The starting design is an 80-residue minibinder that sits against a bacterial DUF3052 domain-containing protein, mainly through its fourth and fifth helices. Every structure and binding outcome here comes from computation, not from measurement.

Target sequence: MAGYSGTPLAKKLGIKNGFKVLIVNQPDHYFDLFDNFPEVEEGDEHEVLDFIHFFTTGKDELEEQLRFLKERMKKDGMLWVSWPKKASRIPTTVDENLVRSMALQNGLVDVKVCAVDDVWSGLKLVYRVKDR

Starting design: MSKESMKAFFSPKLFSIVEKVLEGNGVTIEEAAKLQFKEFKALAEKAGLNLPKLTLVAALHALKAFYREAKKEEARRAAQ

Backbone model:
Amino acid sequence: MAGYSGTPLAKKLGIKNGFKVLIVNQPDHYFDLFDNFPEVEEGDEHEVLDFIHFFTTGKDELEEQLRFLKERMKKDGMLWVSWPKKASRIPTTVDENLVRSMALQNGLVDVKVCAVDDVWSGLKLVYRVKDR
Amino acid sequence: MSKESMKAFFSPKLFSIVEKVLEGNGVTIEEAAKLQFKEFKALAEKAGLNLPKLTLVAALHALKAFYREAKKEEARRAAQ
Repeated sequence: MAGYSGTPLAKKLGIKNGFKVLIVNQPDHYFDLFDNFPEVEEGDEHEVLDFIHFFTTGKDELEEQLRFLKERMKKDGMLWVSWPKKASRIPTTVDENLVRSMALQNGLVDVKVCAVDDVWSGLKLVYRVKDR
Repeated sequence: MSKESMKAFFSPKLFSIVEKVLEGNGVTIEEAAKLQFKEFKALAEKAGLNLPKLTLVAALHALKAFYREAKKEEARRAAQ
């Protein structure tokens, strides 16, 4: 019998019941990665959000969307950016160092790295404490 | 697995969604609980539901949780 191990993905991402959430460019299987997805409010681009998860493969898209999405984060909220792992063979111009450097350019800092699944890595971005 | 058990487990909103998907497509709780979200969404659309994505996610995951609890109870009774 194969053992189940590891922290549930919702806990790894820090997504909780009652959050206002925006998920951008998610893979088709995103919600199937969760055993028990939290009960959240679906937000939109005109709201200030608790949790944003943005998937991308291109650096131009990353730059454009990161500039936009940071303005949609609550000051105590979070923005996860995900890009394909090298092993996935998905073409990408995005890696962890690029996400971190562009985050800093936008006044955000990374606080956690996480594998979302076998294909996607994720980096958690937040406002600096002084900017909250 | 009874309708009364489902009704007690789900919120009224989620129960209505799940019931319509099951009845509208002629699928069992077990069959639906094993679906990926894309498949569940397709069945919801075939049943005439045009609901927000995250509402359908909540419905599917509640159904999966109900099925897991039902299997646990079944296993517990079998061990008596």

The binder's Phe37, Lys53, Leu54 and Val57 gather around target Phe31, a helix residue, while its Val57 and His61 lie against target Phe37 in the following loop. Both chains have a phenylalanine at position 37. The binder also meets the target's acidic Asp28, Asp32, Asp35 and Glu42. Each trial makes a mutation in the incumbent, the best binder so far, and is compared with it.

## Trial 1: His61Tyr

His61Tyr, in helix 5, is predicted to bind worse. The histidine hydrogen-bonds to the backbone of target Phe31 and Phe37 and rests against target Phe34 and Phe37. The tyrosine variant cannot be placed reliably, perhaps because its longer side chain cannot reproduce those bonds. His61 stays.

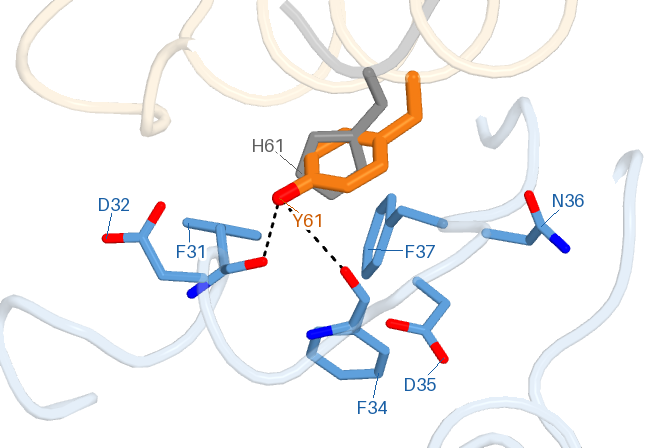
His61Tyr, with the old side chain in gray, the new one in orange, and target Phe31, Asp32 and Phe34 through Phe37 in blue. Here and below, any dashes link polar atoms that lie close in one sampled model; only those that persist from model to model count as bonds in the text.

## Trial 2: Arg68Lys

Computed binding is about the same with Arg68Lys, further along helix 5. Arginine donates a hydrogen bond to the backbone of target Asp35, whereas lysine makes no lasting contact. That bond appears to contribute little, and the incumbent keeps its arginine.

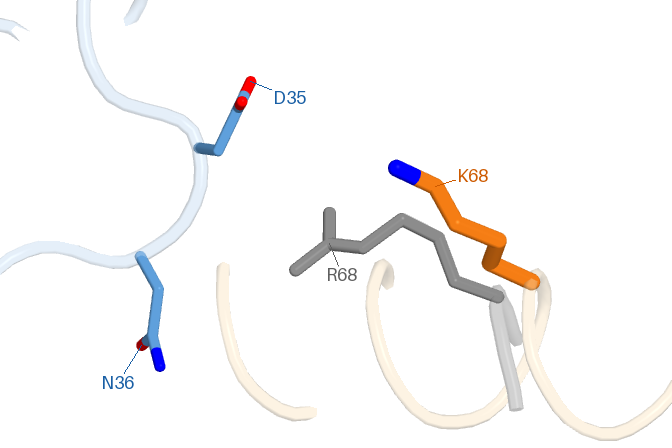
Arg68Lys beside target Asp35 and Asn36.

## Trial 3: Gln36Gly

The loop mutation Gln36Gly leaves predicted binding essentially unchanged. Glutamine leans on target Asp32, which glycine only grazes, so this packing seems dispensable. The mutation is not carried forward.

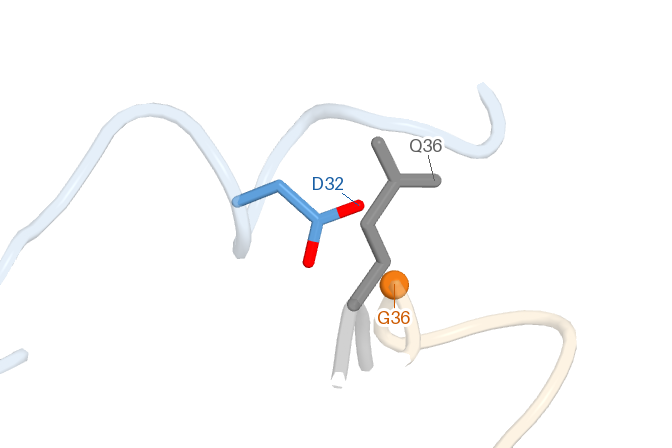
Gln36Gly next to target Asp32.

## Trial 4: Lys53Gly

Lys53Gly, in helix 5, is predicted to impair binding. Lysine lies against target Phe31, and with glycine the model finds no dependable arrangement of the complex. The hydrocarbon stretch of lysine probably helps cover the aromatic ring, and glycine may also loosen the helix. The starting design remains the incumbent.

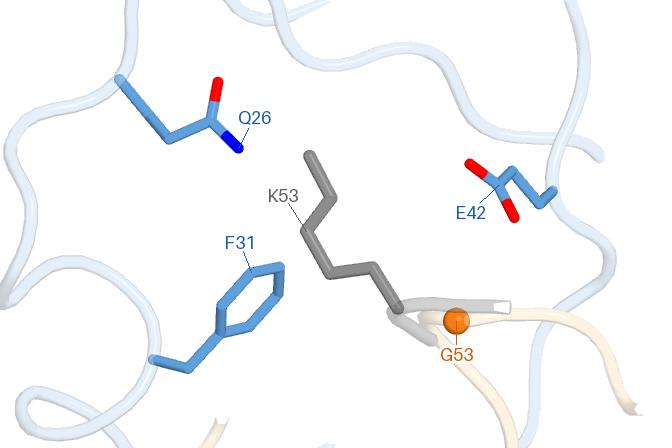
Lys53Gly with target Gln26, Phe31 and Glu42.

## Trial 5: Phe10Leu

Computed binding goes up with Phe10Leu, in a binder loop. Neither side chain holds a steady contact with the target, and a backbone hydrogen bond from binder Leu54 to target Glu42 is lost, so the contacts do not explain the gain. The Leu10 variant becomes the incumbent.

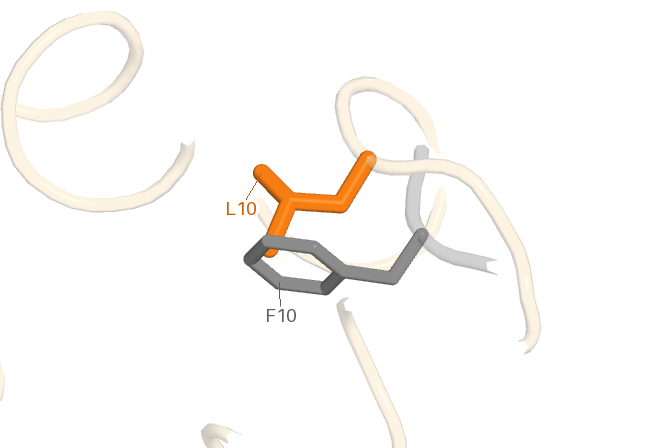
Phe10Leu, with no target residue near enough to be drawn.

## Trial 6: Val57Ile

Predicted binding is weaker with Val57Ile, in helix 5. Isoleucine touches target Phe31 and Phe37 as valine does, but contacts shift elsewhere. Binder Ser11 and Leu14 reach target Glu39, and binder Pro52 meets target Glu42. Meanwhile, binder Gln36 leaves target Asp32, and binder Phe37 loses its hold on target Phe31 and Asp32. The extra carbon may tilt helix 4 away from the target. Val57 is retained.

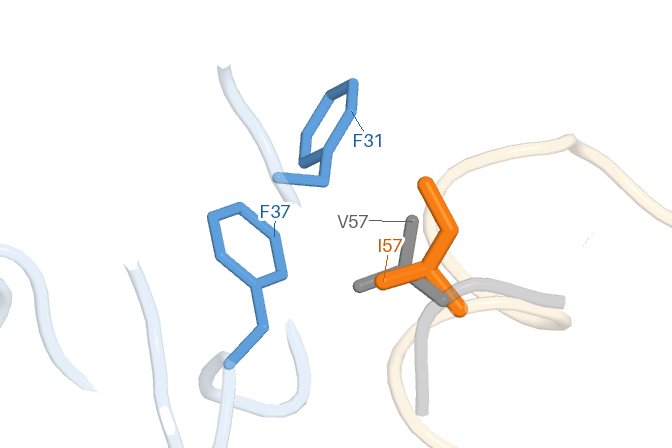
Val57Ile with target Phe31 and Phe37.

## Trial 7: Val57Met

Val57Met is predicted to bind far worse. Valine fits against target Phe31 and Phe37, while the methionine variant has no trustworthy placement. Taken with the isoleucine result, this suggests that the space by those rings is too small for a longer side chain, even a flexible one. The incumbent stands.

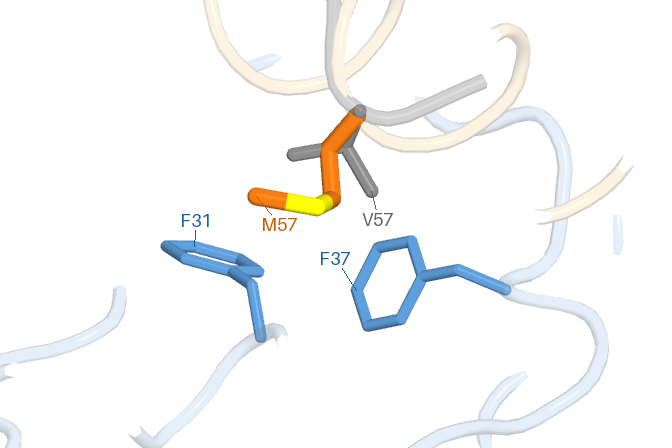
Val57Met alongside target Phe31 and Phe37.

## Trial 8: Leu54Asn

With Leu54Asn, in helix 5, computed binding goes down sharply. In the incumbent, leucine nestles against target Phe31, Phe37 and Glu42; with asparagine, the binding geometry is uncertain. A small polar amide is probably a poor substitute for a hydrophobic side chain beside aromatic rings. Leu54 stays.

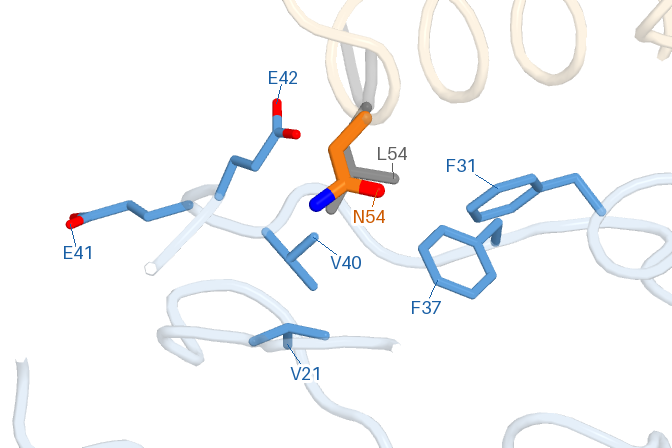
Leu54Asn among target Val21, Phe31, Phe37, Val40, Glu41 and Glu42.

## Trial 9: Ser11Lys

The loop mutation Ser11Lys is predicted to improve binding greatly. Serine has no persistent partner on the target, whereas lysine forms a salt bridge with Glu39 in a target loop. Its length and positive charge likely let it engage an acidic group that the incumbent leaves unused. The new incumbent carries Leu10 and Lys11.

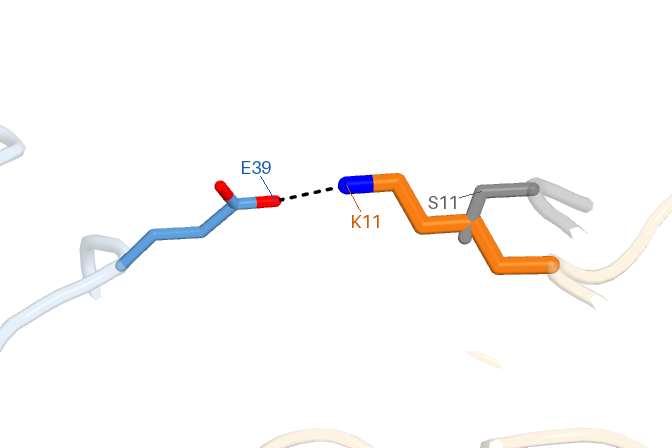
Ser11Lys and target Glu39.

## Trial 10: Phe37Ser

Predicted binding is much weaker with Phe37Ser, in helix 4. The binder's phenylalanine presses against target Phe31 and makes a backbone hydrogen bond to target Asp32. Serine keeps that bond and adds another to the same aspartate, but the ring packing disappears, and binder Val57 loses touch with target Phe37. The added polar contact apparently cannot make up for the lost hydrophobic surface. The mutation is dropped.

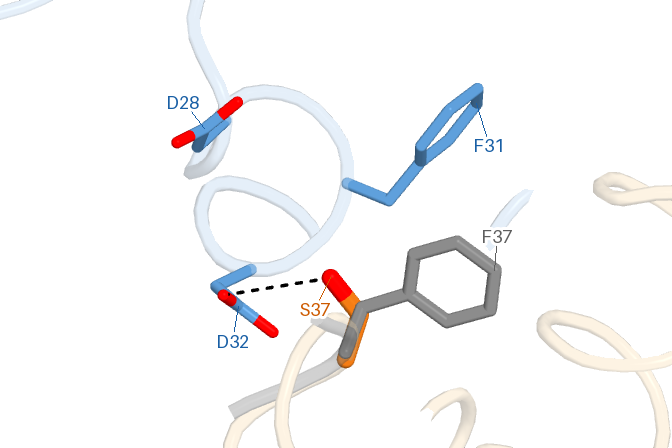
Binder Phe37Ser with target Asp28, Phe31 and Asp32.

## Trial 11: Val57Leu

Val57Leu is predicted to impair binding severely. Leucine still meets target Phe31 and Phe37, but binder Leu54 comes away from target Phe37, and binder His61 from target Asp35. As with isoleucine and methionine, excess bulk is the likely problem, here propping the neighbouring residues off the surface. The incumbent keeps valine.

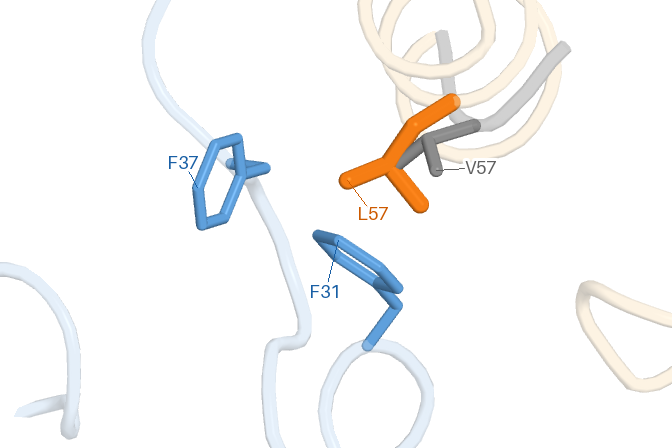
Val57Leu near target Phe31 and Phe37.

## Trial 12: Leu54Asn

Leu54Asn, now made in the incumbent that carries Lys11, is again predicted to bind far worse. Leucine's packing against target Phe31, Phe37 and Glu42 gives way to a complex that cannot be modelled with confidence. The salt bridge from binder Lys11 does not seem to lessen the need for this hydrophobic contact, and Leu54 is kept.

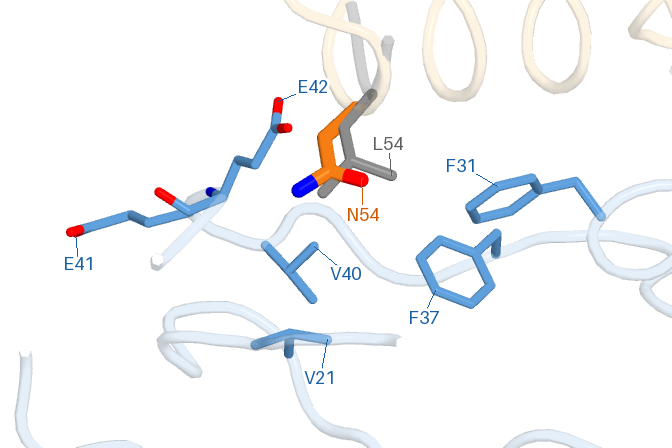
Leu54Asn shown with target Val21, Phe31, Phe37 and Val40 through Glu42.

## Trial 13: Lys38His

Computed binding goes down with Lys38His, in helix 4. Lysine lies along target Asp28 and forms a salt bridge with it, while histidine hardly reaches it. Histidine is shorter and mostly uncharged at neutral pH, which plausibly makes it a poorer partner for a carboxylate. Lys38 remains.

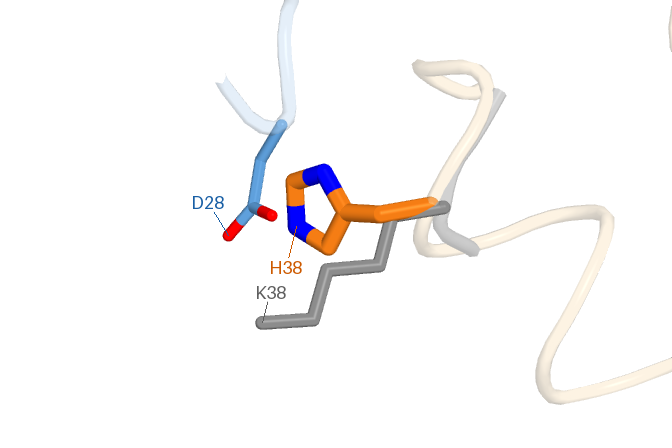
Lys38His beside target Asp28.

## Trial 14: His61Phe

His61Phe is predicted to bind worse. Phenylalanine preserves the packing along target Phe34 through Phe37 and also rests on target Phe31, but it cannot make histidine's hydrogen bonds to the target backbone. Elsewhere, binder Leu54 trades its contact with target Phe37 for a backbone hydrogen bond to target Glu42, and binder Arg68 gains a hydrogen bond to target Asn36. Together with tyrosine, this suggests that the site needs histidine's small, polar ring. His61 is retained.

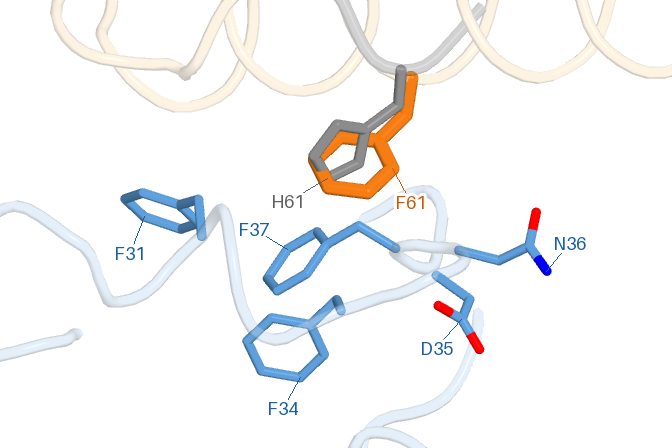
His61Phe with target Phe31, Phe34, Asp35, Asn36 and Phe37.

## Trial 15: Leu54His

Predicted binding is far weaker with Leu54His. Histidine touches target Phe31, Phe37 and Glu42, as leucine does, and also reaches target Val21 and Val40. These surroundings are largely nonpolar, so, as with asparagine, the likely cost is burying polar atoms without suitable partners. Wider contact need not mean a better fit, and the incumbent is unchanged.

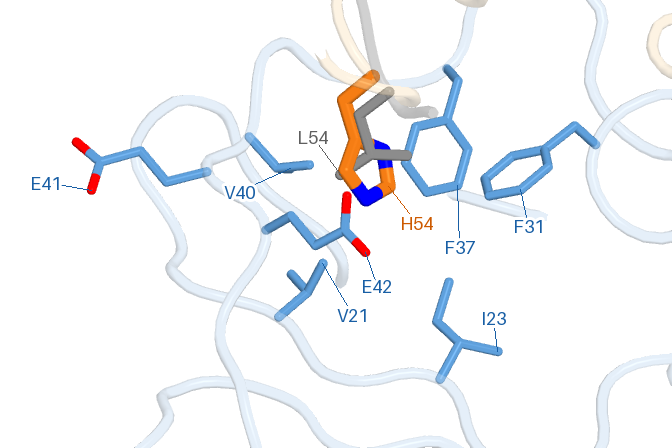
Leu54His among target Val21, Ile23, Phe31, Phe37 and Val40 through Glu42.

## Trial 16: Lys53Arg

Lys53Arg is predicted to bind better. Arginine keeps lysine's contact with target Phe31 and extends to target Glu42, packing against it and forming a salt bridge. Binder His61 also gains a hydrogen bond to the backbone of target Phe34. Arginine seems to suit a site where its stem can cover a ring and its charged tip can meet an acid, neither of which glycine offers. Arg53 joins Leu10 and Lys11 in the incumbent.

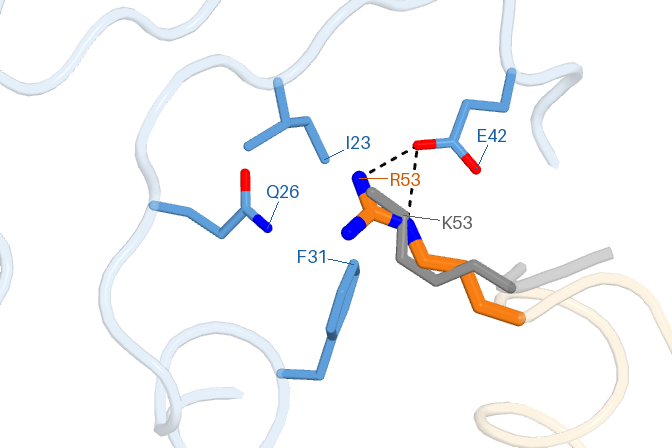
Lys53Arg with target Ile23, Gln26, Phe31 and Glu42.

## Trial 17: Phe37Gly

Computed binding goes down steeply with Phe37Gly. The binder's phenylalanine covers target Phe31 and has a backbone hydrogen bond to target Asp32, but the glycine variant settles into no clear position. As with serine, loss of the ring is the probable cause, and glycine may destabilize helix 4 as well. The mutation is not kept.

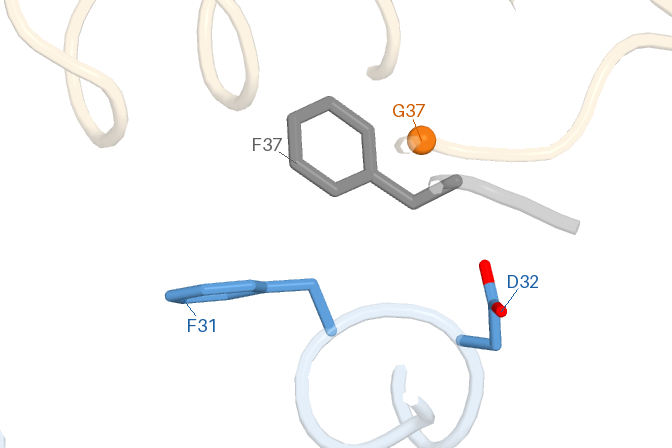
Binder Phe37Gly next to target Phe31 and Asp32.

## The final design and what the target wants

The best design in the series carries Phe10Leu, Ser11Lys and Lys53Arg. It is predicted to bind far better than the start, and its interface is modelled with confidence.

Final design: MSKESMKAFLKPKLFSIVEKVLEGNGVTIEEAAKLQFKEFKALAEKAGLNLPRLTLVAALHALKAFYREAKKEEARRAAQ

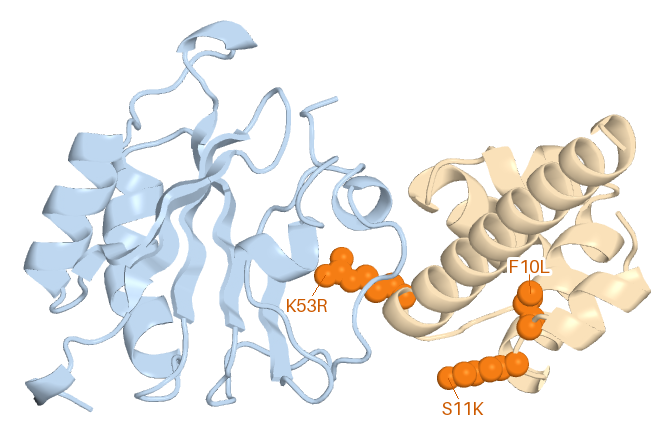
The whole final complex, with the target in pale blue, the binder in pale orange, and the side chains that differ from the start as orange spheres.

The predictions favor a closely fitted hydrophobic core around target Phe31 and Phe37. On the binder, that means phenylalanine at 37, leucine at 54 and a compact valine at 57. Beside this core, they favor histidine at 61, which both packs along the target loop and hydrogen-bonds to the target backbone.

Around the core, they favor long, positively charged side chains that reach the target's acids: binder Lys11 to target Glu39, binder Lys38 to target Asp28, and binder Arg53 to target Glu42. Leucine is preferred to phenylalanine at binder position 10, for no reason visible in the contacts. Binder positions 36 and 68 each tolerate the one substitution tried.

The changes to avoid, as modelled, are removing the ring at binder position 37, putting a polar residue at 54, and enlarging the side chain at 57. Glycine at 53, histidine at 38, and phenylalanine or tyrosine at 61 also weaken predicted binding.